Side-chain swaps in a nanobody against the Doc toxin

The target was the death on curing protein (Doc toxin) from Gemmataceae: MMSLPVILRSAADADIQAAYDEFEQAQAGLGNRFVARVREMLERIEAMPDMYGKVWQDVRAARLRKFRQVVYYVVFADRVEVLAVLHGSQDASVWQSRA

The starting nanobody (VHH), numbered sequentially along the chain, was: EVQLVESGGGVVQPGGSLRLSCAASGFTLSKYSMSWVRQAPGKGPEWVSSITGFLGLTYYADSVKGRFTISRDNSKNTLYLQMNSLRPEDTALYYCAREREGGPIVYDKSSQGTLVTVSS

The two are predicted to dock like this:
């Protein structure tokens, strides 16, 4: 299995910032733990882009450890693009409109 | 009004270095993924490097990895591209671009460009 660079789209970066802010409002330091789980997941996806299954068309979903947020991404020939990082209960149309 | 103004281009010998700057106004640079793109004479645009807004993750085209470094100074709302070990094939018009939110990666604002010429 070949690793691929992981590109974080602006909308996905904004998702991460919004979740970080919410977590920090709930508890100081929780946002930092959330970001650590995101970074770990991006590394796993980079190393093994096909590890997580498709959930809609070519979009794959990987749920973070210890959090409800899901990383939604697409694998291209030369890269992975992360479309969204959203709570798993959120309406699928939000990340589907980014595909 | 959203503006991106770049500077720092010029003529340099092979093996030399240049630092490009891209000053942003009308928006907060760190809320967007930003890219450097280049266009050699007679060719289409080629993506060079990107930095994400919140996480600050950096990405590079294979052709520039290890030689170019993207960075930003949020206090000056300015994006940078440090170009080392320049080669003749790096000759191009370089411009910075802001990524449009949502959908496939495309840019909604770009600068006019600054010419980099690498020749002896």
């Amino acid at each position: 299995m070949m690793s691929l660079p992981v590109i974080l789209r602006s909308a996905a970066d904004a998702d991460i910032q919004a979740a970080y802010d919410e977590f920090e409002q709930a508890q100081a330091g929780l946002g930092n733990r959330f970001v650590a789980r995101v970074r770990e997941m991006l590394e796993r996806i980079e190393a093994m882009p096909d590890m997580y299954g498709k959930v809609w068309q070519d979009v794959r979903a990987a749920r973070l450890r210890k959090f409800r947020q899901v990383v939604y991404y697409v694998v291209f020939a030369d890269r992975v693009e992360v479309l969204a990082v959203l709570h798993g209960s959120q309406d699928a149309s939000v990340w589907q409109s980014r595909a | 009004e959203v503006q991106l103004v770049e500077s720092g281009g010029g003529v340099v010998q092979p093996g030399g270095s240049l630092r490009l700057s891209c000053a942003a106004s009308g928006f907060t640079l760190s809320k967007y993924s930003m890219s450097w793109v280049r266009q050699a004479p007679g060719k289409g645009p080629e993506w060079v490097s990107s930095i994400t807004g919140f996480l600050g993750l950096t990405y590079y085209a294979d052709s520039v990895k290890g030689r170019f470094t993207i960075s930003r100074d949020n206090s000056k709302n300015t994006l940078y591209l440090q170009m080392n070990s320049l080669r003749p094939e790096d000759t191009a018009l370089y411009y910075c671009a802001r990524e449009r939110e949502g959908g496939p990666i495309v840019y909604d604002k770009s600068s006019q460009g600054t010419l980099v010429t690498v020749s002896s």

Every structure and every verdict on binding below came from computation, and none was measured in an experiment.

Step 1 applied F54I+L55K to the starting design and was predicted to destabilize the complex severely. In the binder's CDR2 loop, F54 had nestled among target I16, Q17, Y20 and V35, with L55 beside it against L8 and I16. Their backbones had hydrogen bonded to target D13, and that of L55 also to R39. The variant could not be placed reliably. A smaller side chain and a new charge probably suited this largely hydrophobic patch poorly. The starting design remained the parent sequence, meaning the best so far and the base for further swaps.

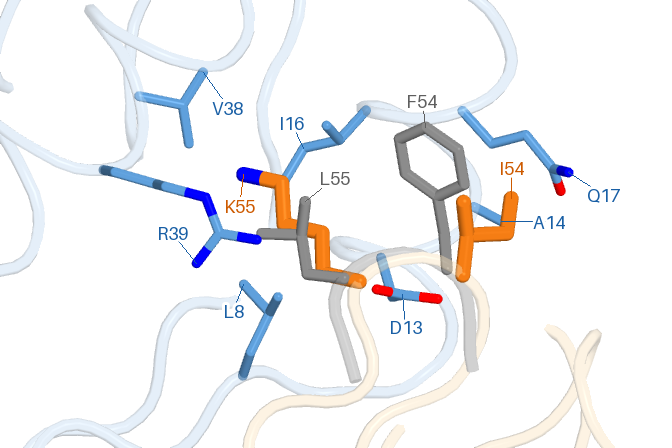
F54I+L55K laid onto the earlier pose near target L8, D13, I16 and R39, with old side chains gray, new ones orange and target residues blue. Only one of the repeated predictions is pictured each time, with dashes for its possible hydrogen bonds; the description keeps to bonds found in a majority of the models.

With G53N+Y59W in step 2, the modelled interface deteriorated sharply. Binder G53 had made a backbone hydrogen bond to target D13, while Y59 had lain along target V6 and I7 and bonded to the backbone of V6 and L8. No convincing binding mode remained. The loop may have lacked room for asparagine, or the larger tryptophan may have been unable to stand in for tyrosine and its hydroxyl.

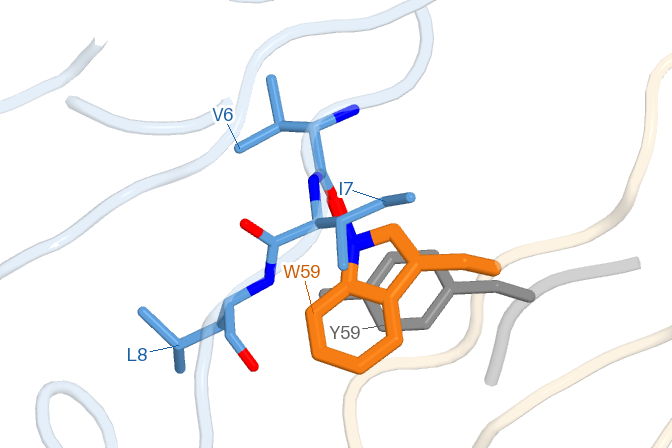
Y59W beside target V6, I7 and L8.

Step 3, R100G+E101L in CDR3, was predicted to stabilize the complex greatly. Neither original residue had held a steady contact with the target. Afterwards L101 rested against target S10, at the start of a helix, and G100 just grazed it, although binder Y59 slipped off target V6. Trading idle charged side chains for a nonpolar contact plausibly helped, and glycine may have let the loop settle more comfortably, but the two effects could not be separated. This variant became the parent sequence.

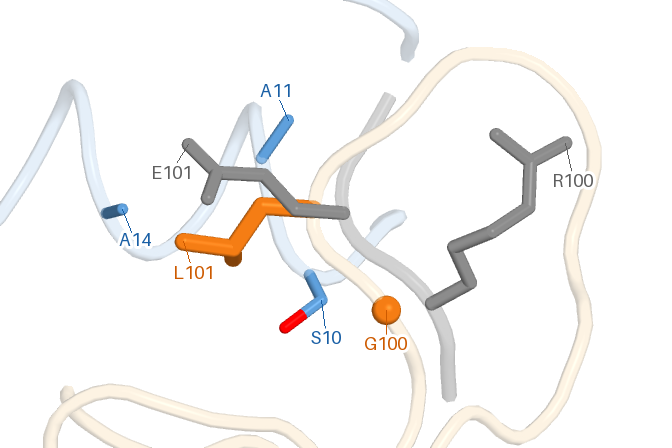
R100G+E101L near target S10, A11 and A14.

T52L+G103E, in step 4, was expected to hurt. L52 kept the threonine's contacts with target L8 and D13 and added S10. E103 reached target R98 but gave up the glycine's backbone hydrogen bond to R9. Backbone bonds from binder S33 to target S10 and from binder L55 to target R39 also disappeared, so the extra bulk seemed to buy surface contact at the cost of hydrogen bonding.

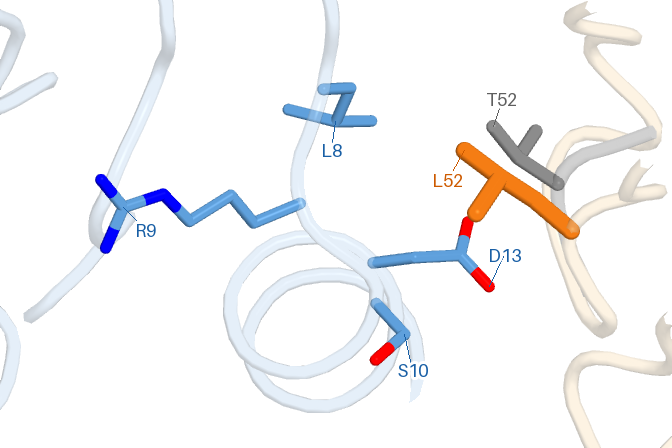
T52L among target L8, R9, S10 and D13.

Step 5 tried E99Y+I105E and gave what was expected to be a weaker binder. Binder E99 had hydrogen bonded to the backbone of target S10, and I105 had leaned on target R9. The nanobody shifted, with Y99 now against target I7 and E105 without a steady partner. New contacts elsewhere, such as binder W47 with target P5, came with losses for F54 and L55 on the hydrophobic patch. Putting an acid where the binder had touched an arginine did not produce a salt bridge.

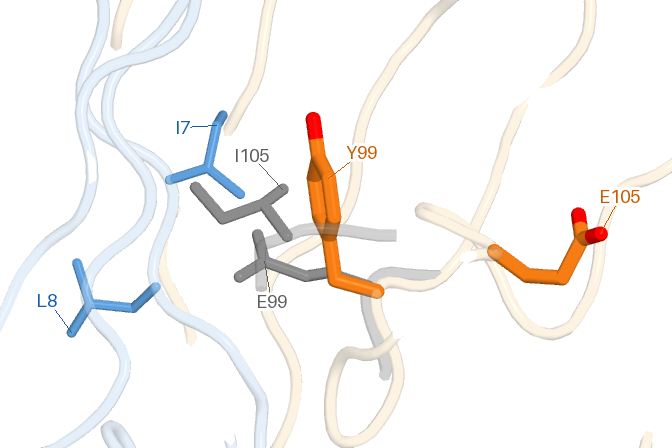
E99Y+I105E near target I7 and L8, with the old binder laid onto the new pose.

In step 6, E99G+L101A was predicted to be very harmful. Both original side chains had engaged target S10, whereas G99 made no lasting contact and A101 only brushed target R9. Binder Y59 regained target V6, but it lost its hydrogen bond to L8, and binder L55 and L57 came away from L8 too. Stripping CDR3 of these side chains apparently loosened the neighboring interface as well.

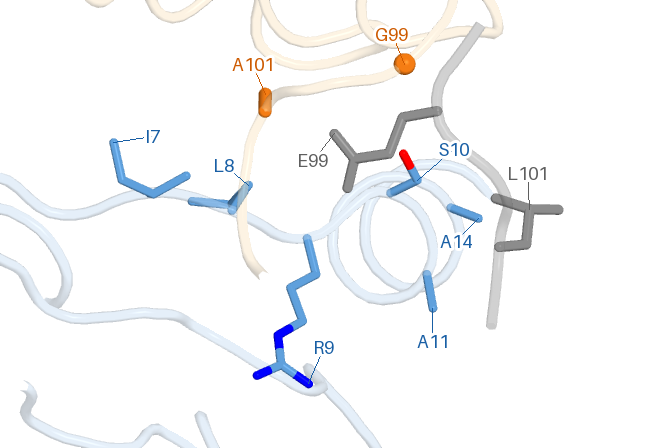
E99G+L101A beside target I7 through A11 and A14.

The F54Y+L57D pair of step 7 was predicted to destabilize the complex badly. Binder F54 had occupied the patch around target I16 and Y20, and L57 had covered target L8. The variant had no trustworthy placement. Tyrosine kept the ring, but its hydroxyl may have been hard to accommodate, and aspartate would be a poor neighbor for a leucine. Either swap could have been responsible.

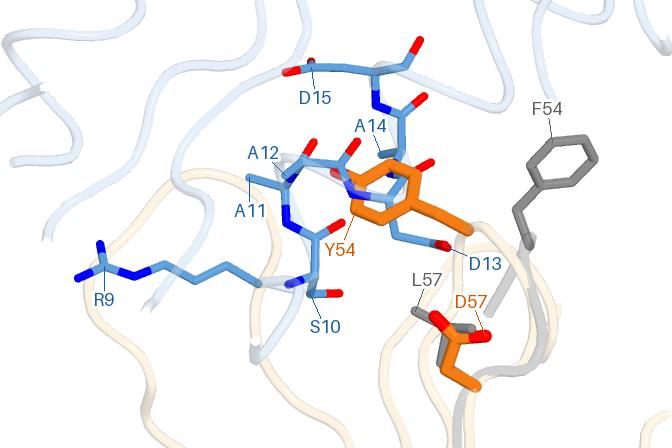
F54Y+L57D laid onto the earlier pose, with target R9 through D15.

Step 8 brought G103F+I105G, and the modelled interface deteriorated. Both positions had touched target R9, G103 through its backbone and I105 through its side chain, and neither replacement held on to the target. Binder P104 moved against R9, but binder E99 lost its hold on target S10. Moving the bulk from 105 to 103 may have reshaped CDR3, since glycine permits backbone angles that other residues resist.

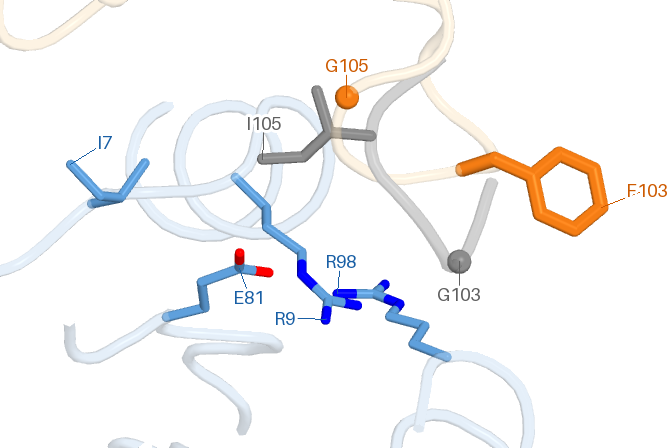
G103F+I105G with target I7, R9, E81 and R98.

S30V+L57Y was predicted to be harmful in step 9. Binder position 30 had no steady target contact before or after. Y57 kept the leucine's contact with target L8, extended to R39 and L42, and hydrogen bonded to R39, while binder L55 lost its backbone bond to that arginine. The tyrosine may have drawn R39 away from an existing partner, but the contacts did not clearly explain the result.

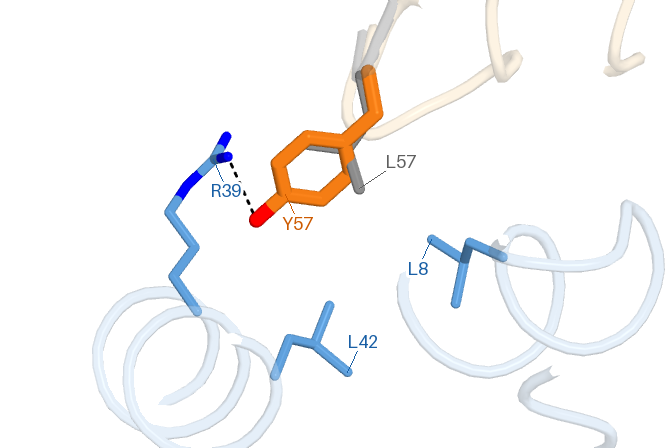
L57Y next to target L8, R39 and L42.

Step 10, T52N+P104F, was expected to help. N52 stayed against target L8 and D13 and added a hydrogen bond to the L8 backbone, a natural role for an amide beside a strand. Binder P104 had only skimmed target R9 and R98, whereas F104 lay against S97, R98 and A99 at the target's C-terminal end. In exchange, binder L57 eased off target L8 and Y59 lost its bond to the target V6 backbone. The new hydrogen bond, the broad ring or both may have outweighed those losses. Both swaps joined R100G+E101L in the parent sequence.

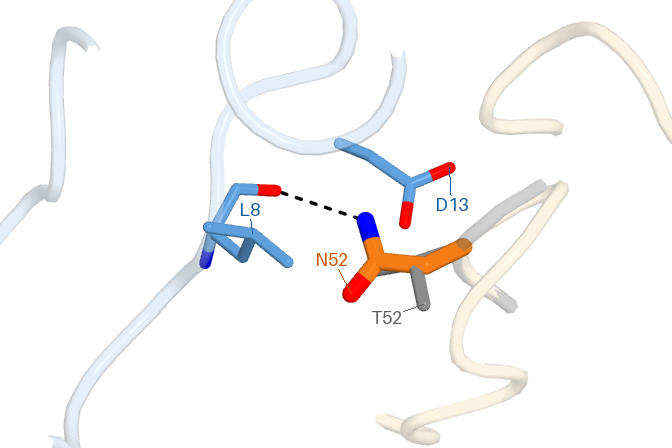
T52N with target L8 and D13.

Y59M+L101F in step 11 was expected to make a much weaker binder. M59 touched target V6 and I7 but, lacking a hydroxyl, lost the tyrosine's bond to the L8 backbone. F101 spread over target S10 and A11, while binder S33 and E99 lost their close fit against S10. The missing bond and crowding by the larger ring were both plausible causes.

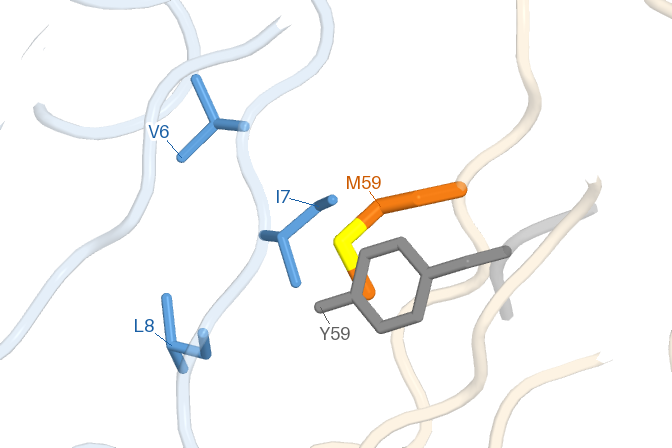
Y59M along target V6, I7 and L8.

After Y59R+E99D in step 12, the modelled interface deteriorated markedly. R59 stretched along target P5, V6 and I7, bonded to the V6 backbone and formed a salt bridge with target E46. The shorter D99 kept its hydrogen bonding to target S10. However, the nanobody shifted, and neither position 59 nor binder N52 still bonded to the target L8 backbone. The salt bridge apparently could not make up for the altered alignment on the strand.

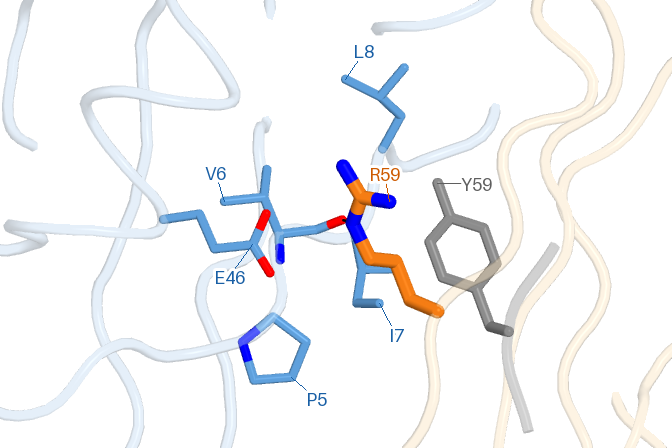
Y59R with target P5 through L8 and E46.

Step 13 combined N52K+F104W and was predicted to be very harmful. Binder N52 had bonded to the target L8 backbone and F104 had covered target S97 through A99, but the variant yielded no dependable pose. A long, charged lysine may not have fitted where the amide had, even with acidic target D13 nearby. The larger ring at 104 could also have contributed.

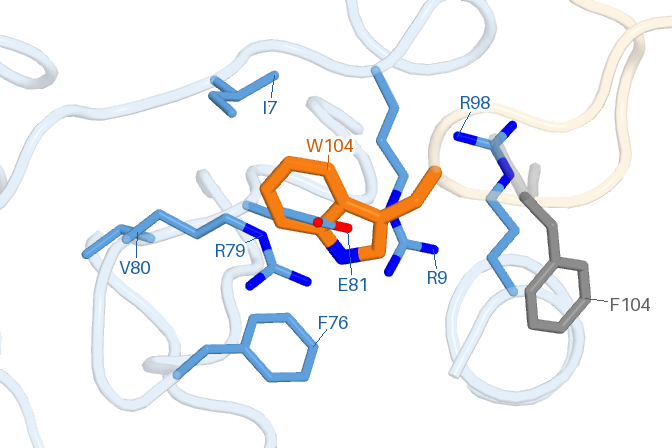
F104W laid onto the earlier pose near target I7, R9, E81 and R98.

N52Y+E99D, step 14, was expected to hurt a great deal. The swaps replaced side chains that had bonded to the backbone of target L8 and S10, and the model no longer settled on a credible complex. Since D99 had still reached S10 in step 12, the bulky tyrosine was a reasonable suspect, although that earlier variant had also fared badly.

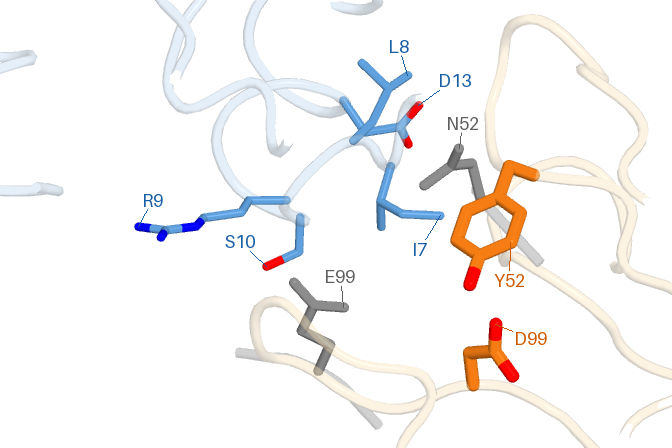
N52Y+E99D beside target I7 through S10 and D13.

In step 15, G103Q+I105H was predicted to destabilize the complex. Q103 barely reached target R9, with the glycine's backbone bond gone, and H105 did not maintain the isoleucine's contact there. Binder E99 also lost its bond to the target S10 backbone. This echoed step 8 and suggested that the hold on R9 helped keep the rest of CDR3 in place.

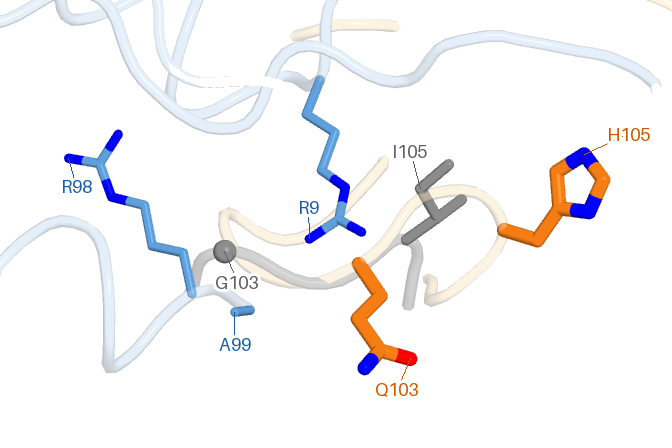
G103Q+I105H near target R9, R98 and A99, with the old binder laid onto the new pose.

Step 16 made F54L+L101N, and a far weaker binder was expected. Binder F54 had spanned target I16, Q17, Y20 and V35, and L101 had rested on target S10. The variant could not be positioned with any certainty. Leucine preserved the hydrophobic character at 54 but perhaps not the necessary shape, while asparagine removed the nonpolar surface at 101.

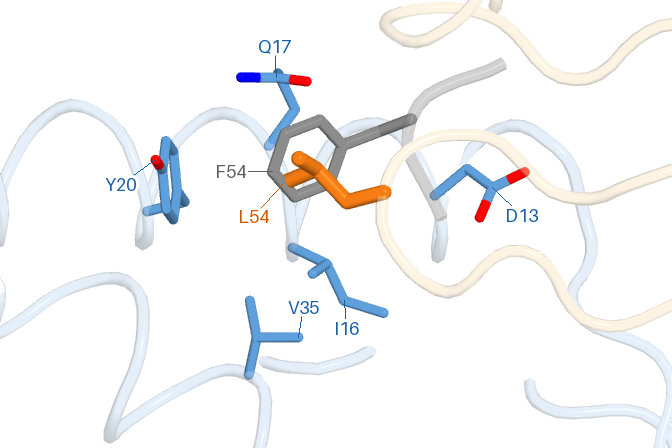
F54L among target D13, I16, Q17, Y20 and V35.

With F54T+L57Q, step 17 was predicted to be severely harmful. Again no reliable pose emerged. In the parent sequence, binder L57 had only lightly touched target L8, R39 and L42. The likelier cause therefore seemed to be the small, polar threonine, which could hardly fill the space left by the ring.

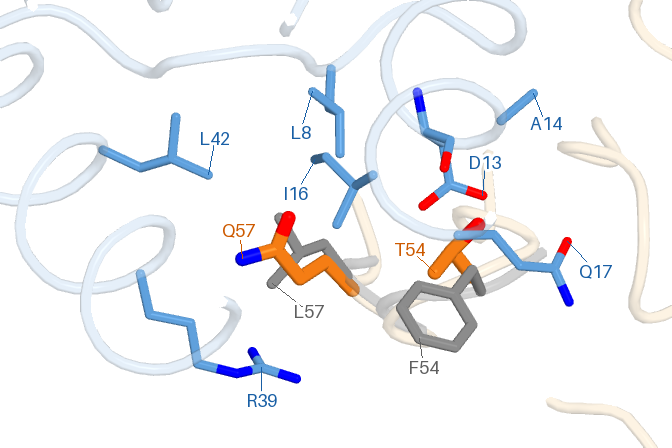
F54T+L57Q laid onto the earlier pose near target L8, I16, R39 and L42.

F54Q+Y59V in step 18 was predicted to destabilize the complex greatly. It removed one aromatic residue from the target's helical patch and another from target I7 and L8, leaving the binding mode unresolved. Glutamine was presumably too polar for the first site, and valine had neither the reach nor the hydroxyl used at the second.

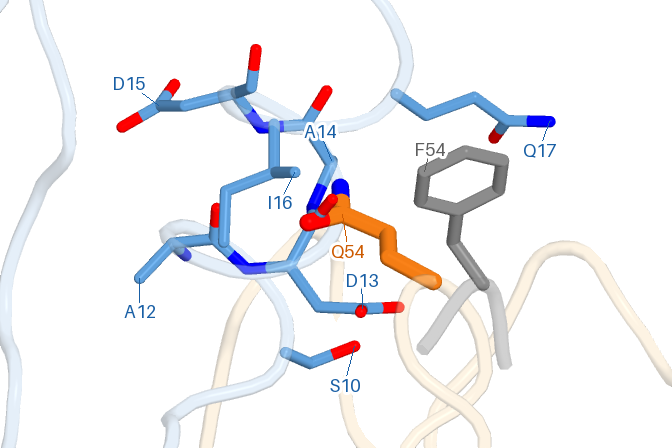
F54Q laid onto the earlier pose near target S10, D13, I16 and Q17.

Step 19 introduced L101G+G103Y, and the modelled interface deteriorated steeply. G101 lost the leucine's contact with target S10. Y103 met target S97 and R98 but forfeited the backbone bond to R9, and binder S33 lost its backbone bond to S10. As in step 4, reaching the target's C-terminal end from position 103 did not seem to repay the losses around R9 and S10.

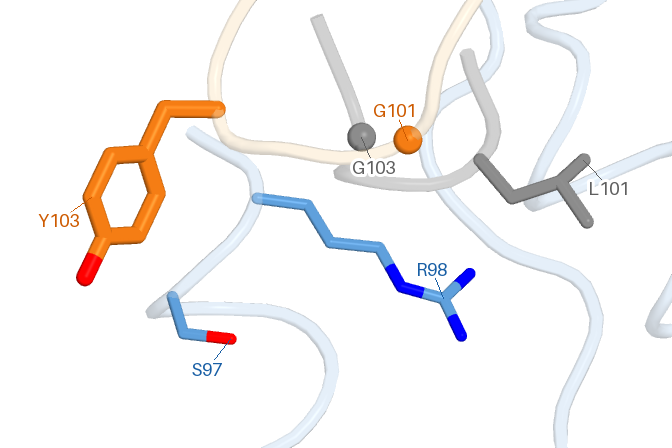
L101G+G103Y with target S97 and R98, the old binder laid onto the new pose.

The best design overall was the parent sequence from step 10, carrying T52N+R100G+E101L+P104F, and it was expected to be a much stronger binder than the starting nanobody.

Its sequence was: EVQLVESGGGVVQPGGSLRLSCAASGFTLSKYSMSWVRQAPGKGPEWVSSINGFLGLTYYADSVKGRFTISRDNSKNTLYLQMNSLRPEDTALYYCAREGLGGFIVYDKSSQGTLVTVSS

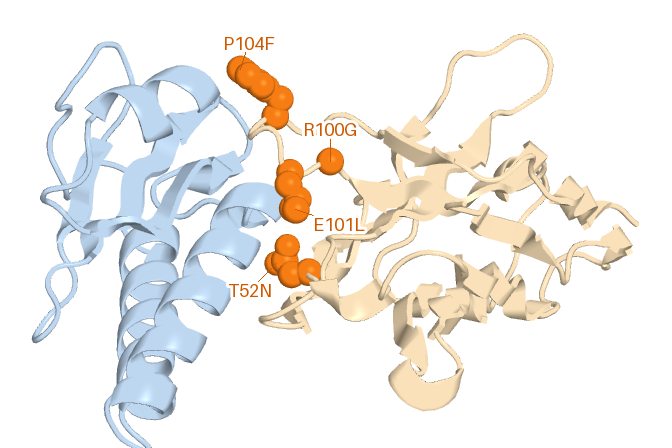
The whole final complex, with the target pale blue, the binder pale orange and the side chains that differ from the start as orange spheres.

Because the swaps always came in pairs, the preferences at single positions were inferences. On the target's helical patch, the predictions favored phenylalanine at binder position 54 and leucine at 55, with the backbone of 53 through 55 bonded to target D13. Every variant that replaced F54 lost a reliable pose, even with tyrosine or leucine there. Along the target's strand, they favored side chains able to hydrogen bond to the L8 backbone: a compact asparagine at 52 and tyrosine at 59.

Around target R9 and S10, the favored binder kept S33 and had glutamate at 99, glycine at 100, a medium-sized nonpolar leucine at 101, glycine at 103 and isoleucine at 105, with phenylalanine at 104 reaching the target's C-terminal end. The predictions argued against bulk at 52 or 103, charge at 55 or 57, and polar or absent side chains at 101 and 105. They also repeatedly disfavored variants that gained contacts, even a salt bridge, while giving up hydrogen bonds to the target's L8 to S10 stretch.